# Mutating a minibinder against a Roadblock/LAMTOR2 domain protein

The target was a Roadblock/LAMTOR2 domain-containing protein from Candidatus Marsarchaeota group 2.

Target sequence: MLSTEGVFPSATMYLMYRKVFKYAWIFNFKLSDLLKDIRGSLKSILDQHLKAVILIDRYGTQLASVSSIDLQRETLSKVSAVLYGSAERLGETLSRGSPRYIIIEYNNMVLCIVKTMSGKYVVVGVSDGYTQDIRSKLEGLSVKL

Starting binder: NDEEISEEEMETIVNLALDIFGDELEDIVEEFIEIGDDFLKEIGEKHPELKELVKKLMESTDPEEMMKLMIKIVILLLKLFKEEQEKAKQ

The two are predicted to dock like this:
Amino acid sequence: MLSTEGVFPSATMYLMYRKVFKYAWIFNFKLSDLLKDIRGSLKSILDQHLKAVILIDRYGTQLASVSSIDLQRETLSKVSAVLYGSAERLGETLSRGSPRYIIIEYNNMVLCIVKTMSGKYVVVGVSDGYTQDIRSKLEGLSVKL
Amino acid sequence: NDEEISEEEMETIVNLALDIFGDELEDIVEEFIEIGDDFLKEIGEKHPELKELVKKLMESTDPEEMMKLMIKIVILLLKLFKEEQEKAKQ
């Protein structure tokens, strides 16, 4: 691998790529730490009732998730984002702004969706049908995000 | 590169990058601007899209716009780097 003379045609290009690679490295390193901290926070609120917590962006991309049960997390993430976006549109129509939270109760399962404080992300929680404190746990997490 | 980043993907990357670099963003852009005039002269008319992005970054004061421009510049630079490597293999 000795054909390097065409990689950096000038000192200015070298300096620019050096900065690009520096900040790409820092970004990857800090992103890994950020995601690790987020996963720890998600895990800390799981209990015998709250079985899964998923952090997603507004488009349904999963940023972090923890679960003690089997779930189709990708599908749940995408559908939850659509659901939250629809609820926001309803709030706009009613002149009431963003929803505080969304709760859907199924047989033996409760889904709760909360927007994070920054407004950038959505937290999705899944419980075994017990609804007490699920909202407050997700809201406590969302203050940090 | 042959794959374009969707606007949704770009928004997610921008949000994460702002969370990671937010307080440092102006310092980081200043580091890039320090060599920006020489860089603009070197790329001249060869890479008009890159030239325009660099000019816009040098003029921007909005952190979200600055980060989006930085990410677009990085993507183009990595594409150019890859193209130069492919030439060198021939």
């Amino acid at each position: 691998m000795l054909s390097t003379e065409g990689v950096f045609p000038s000192a200015t290009m070298y300096l620019m790529y050096r900065k690009v690679f520096k900040y790409a490295w820092i970004f990857n390193f800090k992103l890994s730490d950020l995601l690790k901290d987020i996963r720890g926070s998600l895990k800390s609120i799981l209990d015998q009732h709250l079985k899964a917590v998923i952090l997603i962006d507004r488009y349904g991309t999963q940023l972090a998730s923890v679960s003690s049960i089997d779930l189709q997390r990708e599908t749940l993430s995408k559908v939850s984002a659509v659901l939250y976006g629809s609820a926001e549109r309803l709030g706009e129509t009613l002149s009431r702004g963003s929803p505080r939270y969304i709760i859907i109760e199924y047989n033996n399962m409760v889904l709760c969706i909360v927007k994070t404080m920054s407004g950038k992300y959505v937290v999705v929680g899944v419980s075994d049908g017990y609804t007490q404190d699920i909202r407050s746990k997700l809201e406590g997490l969302s203050v940090k995000l | 590169n042959d794959e374009e980043i969707s606007e949704e993907e770009m928004e997610t990357i921008v949000n994460l990058a702002l969370d990671i670099f937010g307080d440092e963003l102006e310092d980081i852009v200043e580091e890039f601007i320090e060599i920006g005039d020489d860089f603009l002269k070197e790329i001249g008319e060869k890479h008009p899209e890159l030239k325009e992005l660099v000019k816009k970054l040098m003029e921007s004061t909005d952190p979200e716009e600055m980060m989006k421009l930085m990410i677009k510049i990085v993507i183009l630079l990595l594409k150019l780097f890859k193209e130069e490597q492919e030439k060198a293999k021939q």

All structures and binding effects here were computed, and would need to be confirmed by experiment.

## Step 1: D38V

D38V, in the binder's second helix, was predicted to impair binding. Asp38 had only grazed target Thr12, whereas valine packed against it. Binder Glu42 gained a hydrogen bond to that threonine, but binder Phe81 lost its packing against target Phe8. That loss may have outweighed the gains, though the contacts gave no clear explanation. The starting sequence remained the working design.

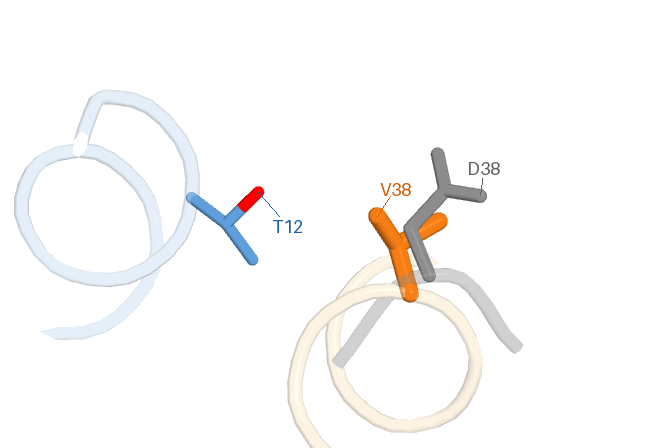
D38V beside target Thr12, with the old side chain in gray, the new one in orange and the target in blue. In every panel, a dashed line is a polar contact in that particular model; the text counts only contacts that most of the models share.

## Step 2: E11F, F21Y and F32Y

With E11F, F21Y and F32Y, the design was predicted to bind far worse, and no reliable pose emerged. Binder Glu11 had hydrogen-bonded to target Tyr59, a role phenylalanine's side chain cannot fill. Binder Phe21 had rested on target Tyr23, Ile26 and Phe27, and binder Phe32 on target Met16, Lys19, Val20 and Tyr23. Burying new hydroxyls on these largely nonpolar surfaces could be costly, but the mutations' effects could not be separated. All were dropped.

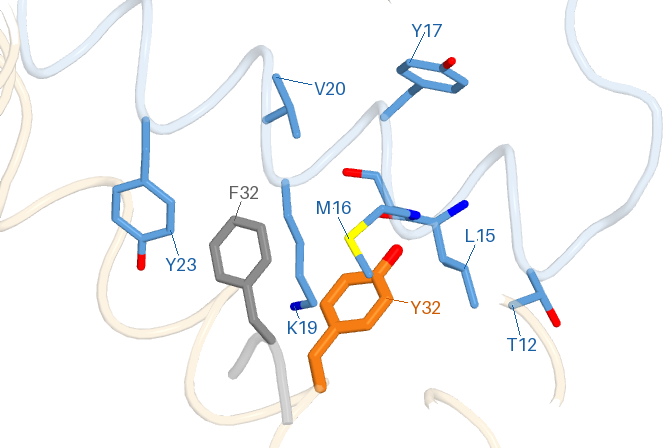
F32Y laid onto the earlier pose, near target Met16, Lys19, Val20 and Tyr23.

## Step 3: D2V

D2V left predicted binding about the same. The position lay in a loop at the binder's N-terminus, where neither aspartate nor valine made lasting contact with the target, which probably explains the indifference. The working design kept Asp2.

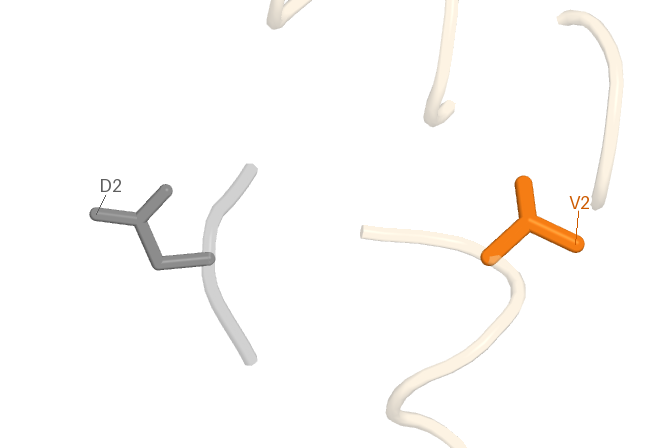
D2V with the old binder laid onto the new pose and no target residue near enough to draw.

## Step 4: D19R

In the binder's first helix, D19R was predicted to improve binding. Asp19 had formed a salt bridge with target Lys120 and a hydrogen bond to target Tyr121. Arginine instead lay against target Leu34 and hydrogen-bonded to the backbone of target Lys144, while binder Asn15 picked up a hydrogen bond to Lys120.

Arginine has a long stem that can pack on leucine and a tip that donates hydrogen bonds to backbone carbonyls. That reach plausibly repaid the lost salt bridge, especially with Lys120 finding another polar partner. D19R entered the working design.

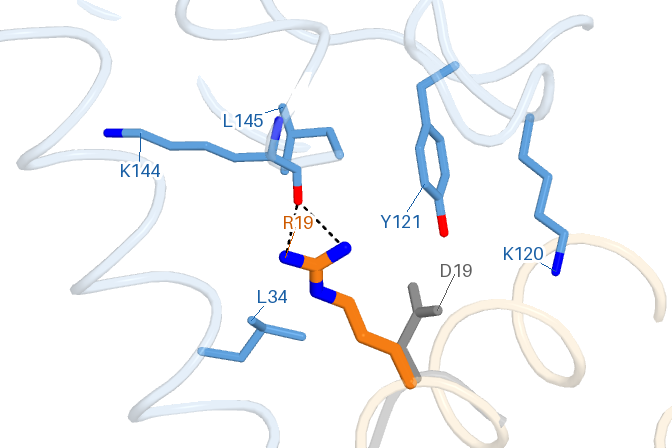
D19R among target Leu34, Lys120, Tyr121, Lys144 and Leu145.

## Step 5: E42V, I43K and V74I

Together, E42V, I43K and V74I were predicted to impair binding severely. Valine at binder position 42 gave up glutamate's hydrogen bond to target Ser10. Binder Lys43 packed against target Met13, while Ile74, in the fourth helix, only brushed target Val20 and Ala24.

The binder also shifted. Despite some new contacts, its Glu31 lost the salt bridge to target Lys19, and its Phe32 came away from target Met16 and Lys19. Loosening the second helix in this way may explain the result, and the set was discarded.

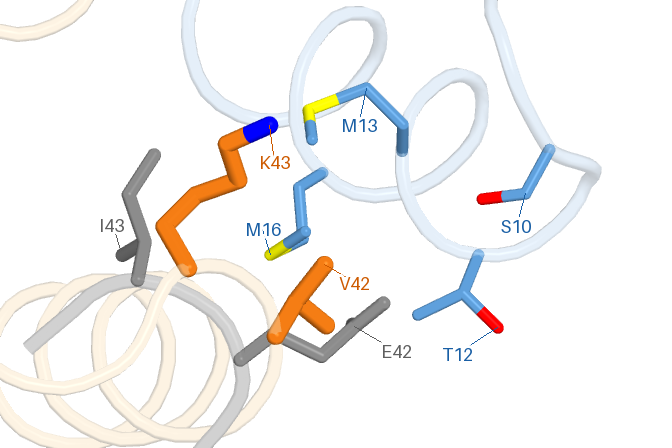
E42V and I43K near target Ser10, Thr12, Met13 and Met16.

## Step 6: N15D, F81M and A88G

The variant carrying N15D, F81M and A88G was predicted to bind about as well as the working design. Binder Asp15 packed against target Lys120 and Tyr121 and hydrogen-bonded to the tyrosine, where asparagine had bonded to the lysine. Binder Glu64 gained a salt bridge to Lys120, but binder Arg19 let go of target Leu34 and Lys144.

In the fourth helix, Met81 kept phenylalanine's contacts with target Tyr17 and Phe21 but lost Val7 and Phe8. Binder position 88 had no stable contact either way. Gains and losses may have cancelled, and nothing was carried forward.

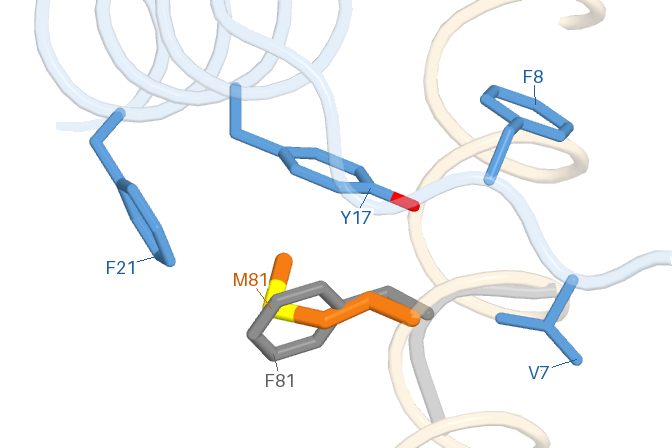
F81M with target Val7, Phe8, Tyr17 and Phe21.

## Step 7: T12I

T12I alone gave a design predicted to bind far worse. The binder's Thr12, in its first helix, had hydrogen-bonded to Asp57 on a target strand, and the variant could not be placed with confidence. Isoleucine is larger and has no hydroxyl, so it likely crowded the carboxylate while depriving it of a partner. Threonine stayed.

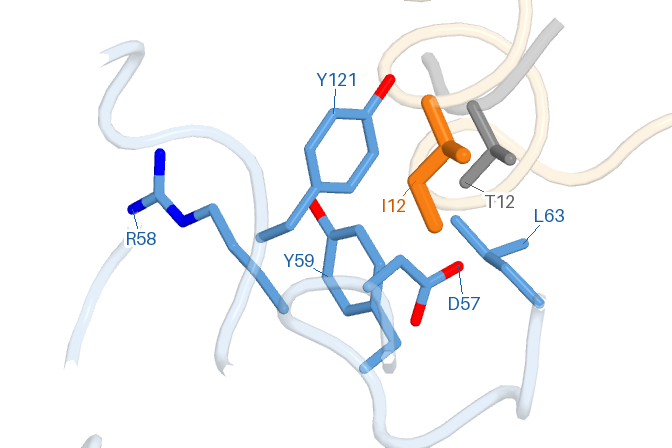
T12I laid onto the earlier pose, near target Asp57, Tyr59, Leu63 and Tyr121.

## Step 8: L16S, F32D and L80W

Combining L16S, F32D and L80W was predicted to impair binding greatly, leaving no dependable model of the complex. Binder Leu16 had packed against target Leu31, binder Phe32 had covered the patch around target Val20, and binder Leu80 had only skimmed target Tyr17. Serine removes nonpolar surface, aspartate puts a charge where a ring was packed, and tryptophan adds bulk. Any of these could have contributed, and none was kept.

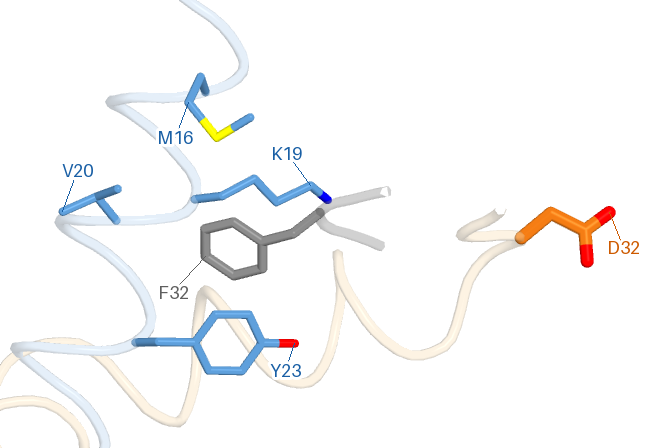
F32D superimposed on the earlier pose, with target Met16, Lys19, Val20 and Tyr23.

## Step 9: N15R, F21Y and E84D

Much worse binding was predicted for N15R, F21Y and E84D, and the pose became uncertain. Binder Asn15 had hydrogen-bonded to target Lys120, so arginine might have brought like charges together. Tyrosine added a hydroxyl to the binder ring that had lain on target Tyr23, Ile26 and Phe27, while binder Glu84 had scarcely reached target Gly6. F21Y had also appeared in step 2, which made it a suspect without isolating it. The working design was unchanged.

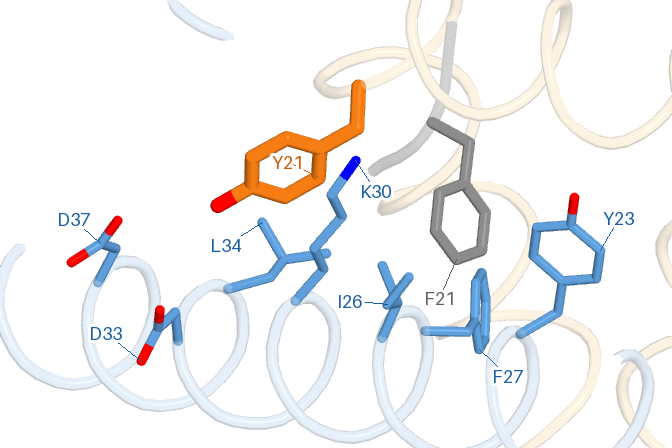
F21Y near target Tyr23, Ile26, Phe27 and Lys30.

## Step 10: A17L

The A17L variant was predicted to bind worse. Both alanine and leucine packed against target Phe27 from the first helix, but with leucine the binder moved. Its Leu16 gained target Leu34 and Leu63, while its Ile20 lost target Phe27, its Phe32 lost target Met16, and its Glu31 lost the salt bridge to target Lys19. The larger side chain seemed to act as a wedge where a methyl group had sufficed, so Ala17 was retained.

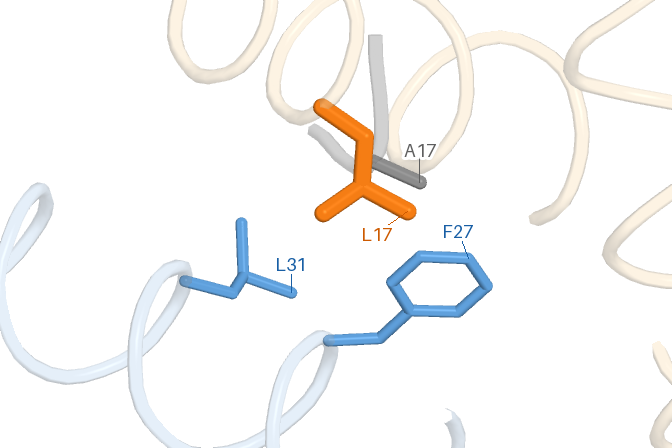
A17L beside target Phe27 and Leu31.

## Step 11: N15F, R19K and F39L

N15F, R19K and F39L were predicted to impair binding sharply, with no trustworthy pose. Phenylalanine at binder position 15 could not reproduce asparagine's hydrogen bond to target Lys120. Lysine kept the charge of binder Arg19 but might not have reached the backbone of target Lys144. Leucine offered less surface than binder Phe39 had spread over target Thr12, Met13 and Met16. The blame could not be apportioned, and all were rejected.

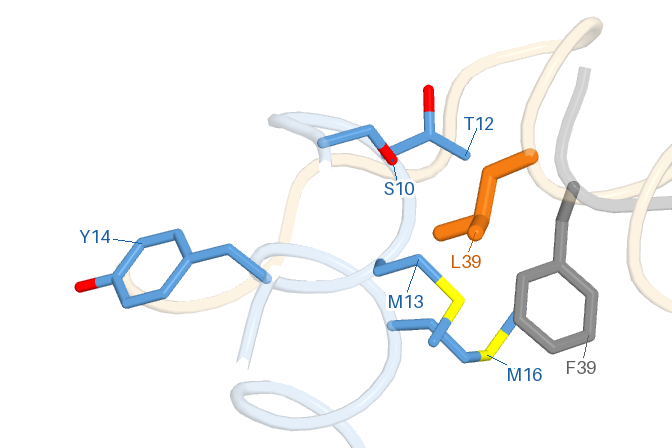
F39L laid onto the earlier pose, near target Thr12, Met13 and Met16.

## Step 12: F39W

With only F39W changed, the design was predicted to bind far worse. Phenylalanine on the binder's second helix had fitted against target Thr12, Met13 and Met16, whereas the tryptophan variant found no convincing placement. Both residues are aromatic and hydrophobic, so the site probably selects for size and shape as well. Phe39 remained.

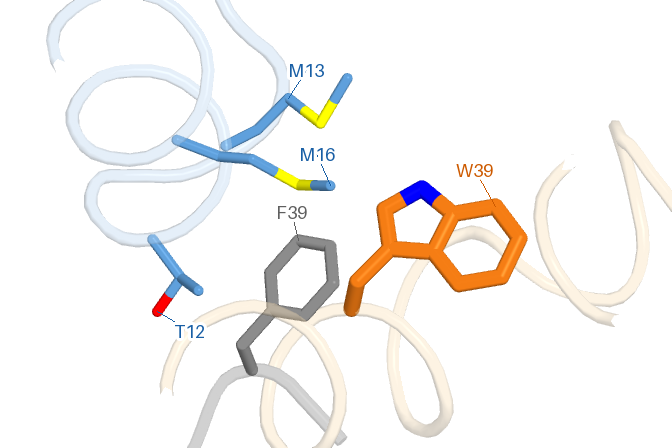
F39W with target Thr12, Met13 and Met16.

## Step 13: I35H, F39Y and L80M

The combination of I35H, F39Y and L80M was predicted to impair binding heavily, and its pose was unresolved. Binder Ile35 had lain against target Leu15, Met16 and Lys19, one helical turn from binder Phe39. Histidine and tyrosine both added polar groups around target Met16, a plausible cost. Binder Leu80 had been marginal to the interface, although an effect of L80M could not be excluded. None was adopted.

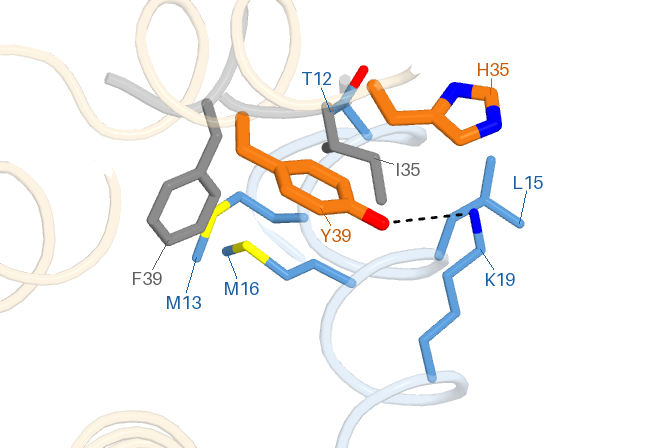
F39Y and I35H near target Thr12, Met13, Leu15, Met16 and Lys19.

## Step 14: E8Q, R19Y and F32Y

After E8Q, R19Y and F32Y, predicted binding was far worse and the complex could not be modelled reliably. Glutamine removed the charge of binder Glu8, which had rested on target Tyr59. A rigid tyrosine may have been unable to follow binder Arg19 to target Leu34 and Lys144. F32Y again added a hydroxyl to the ring facing target Val20, though as in step 2 it came with other mutations. The working design stood.

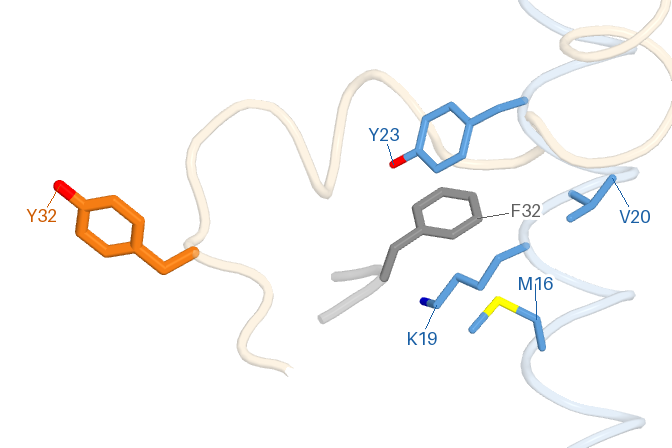
F32Y overlaid on the earlier pose, with target Met16, Lys19, Val20 and Tyr23.

## Step 15: D2V, N15D and L78M

Together, D2V, N15D and L78M were predicted to improve binding. As in step 6, binder Asp15 hydrogen-bonded to target Tyr121 and binder Glu64 formed a salt bridge with target Lys120. This time binder Arg19 gained a hydrogen bond to the backbone of target Leu145 while leaving Leu34, and binder Leu16 added packing on target Leu63.

Binder Met78 kept leucine's contact with target Val20 but not Phe21, binder Leu77 lost target Tyr17, and binder Val2 made no lasting contact. Negative charge near Lys120 is an attractive explanation, but N15D was never tried alone and its earlier combination had been neutral. The whole set joined the working design.

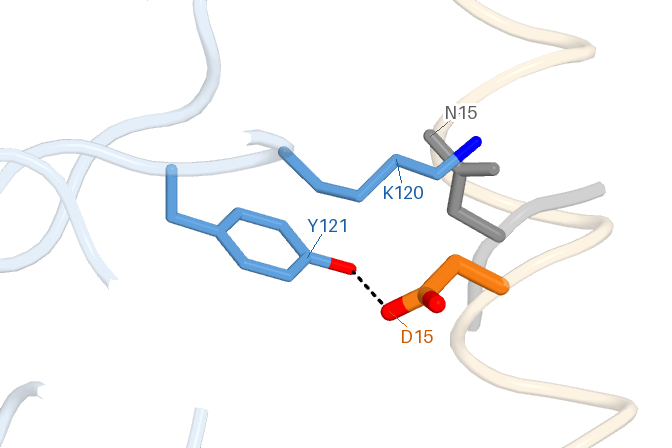
N15D beside target Lys120 and Tyr121.

## Step 16: E31D, E34Q and F81M

Adding E31D, E34Q and F81M gave a variant predicted to bind worse. Binder Asp31 preserved glutamate's interactions with target Lys19 and Tyr23 and added a salt bridge to target Lys22, while binder Gln34 just brushed Lys19.

In the updated working design, Phe81 had contacted target Phe8, Met13, Met16, Tyr17 and Val20, whereas methionine reached only target Tyr17 and Phe21. The binder's own Phe21 also lost target Tyr23. Reduced aromatic packing may have outweighed the gains, although F81M had been tolerated alongside different mutations in step 6. The set was not kept.

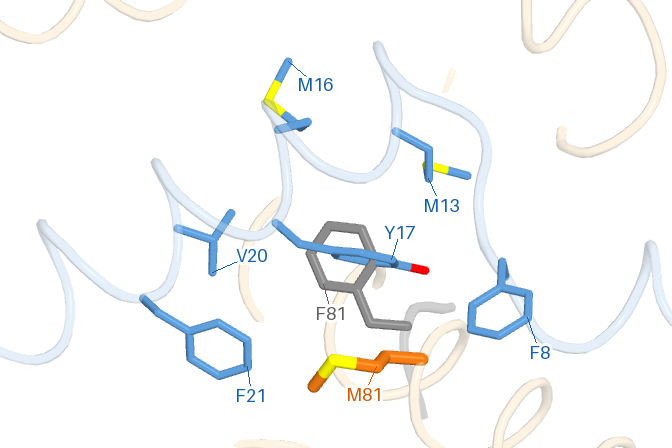
F81M among target Phe8, Met13, Met16, Tyr17, Val20 and Phe21.

## The resulting design and what the target favors

The best design came from step 15. It carried D2V, N15D, D19R and L78M, had a confidently modelled interface, and was predicted to bind far better than the start.

Final binder: NVEEISEEEMETIVDLALRIFGDELEDIVEEFIEIGDDFLKEIGEKHPELKELVKKLMESTDPEEMMKLMIKIVILLMKLFKEEQEKAKQ

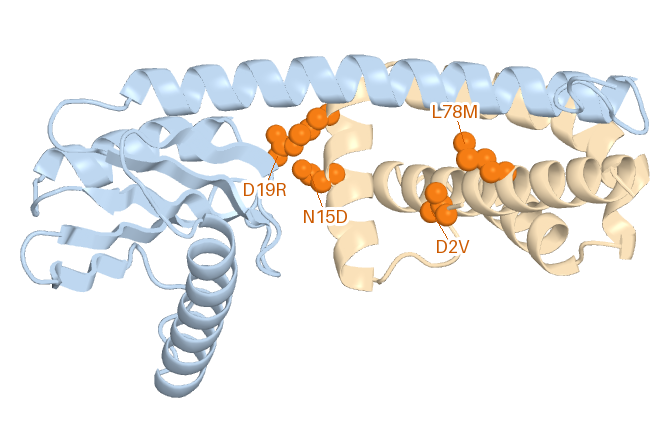
The whole final complex, with the target in pale blue, the binder in pale orange and side chains changed from the start as orange spheres.

The predictions favored a closely fitted hydrophobic face against the target's helical residues from Thr12 to Leu31. On the binder, Leu16, Ala17, Ile20 and Phe21 covered the region around target Phe27 and Leu31, while Phe32, Ile35, Phe39, Leu77, Met78 and Phe81 covered target Met13, Met16 and Val20. Single mutations supported a small side chain at binder position 17 and phenylalanine over tryptophan at 39. The case for phenylalanine at 21, 32 and 81 rested on contacts and combined mutations.

Around that face, the predictions favored well-placed polar groups: binder Thr12 for target Asp57, and a long hydrogen-bond donor, binder Arg19, for the backbone at the end of the target chain. Less directly, they supported binder Asp15 near target Lys120 and Tyr121, and an acid at binder position 31 for target Lys19 and Tyr23. They argued against removing the hydroxyl at binder position 12, adding bulk at 17 or 39 and, more tentatively, putting polar or charged groups into the hydrophobic face.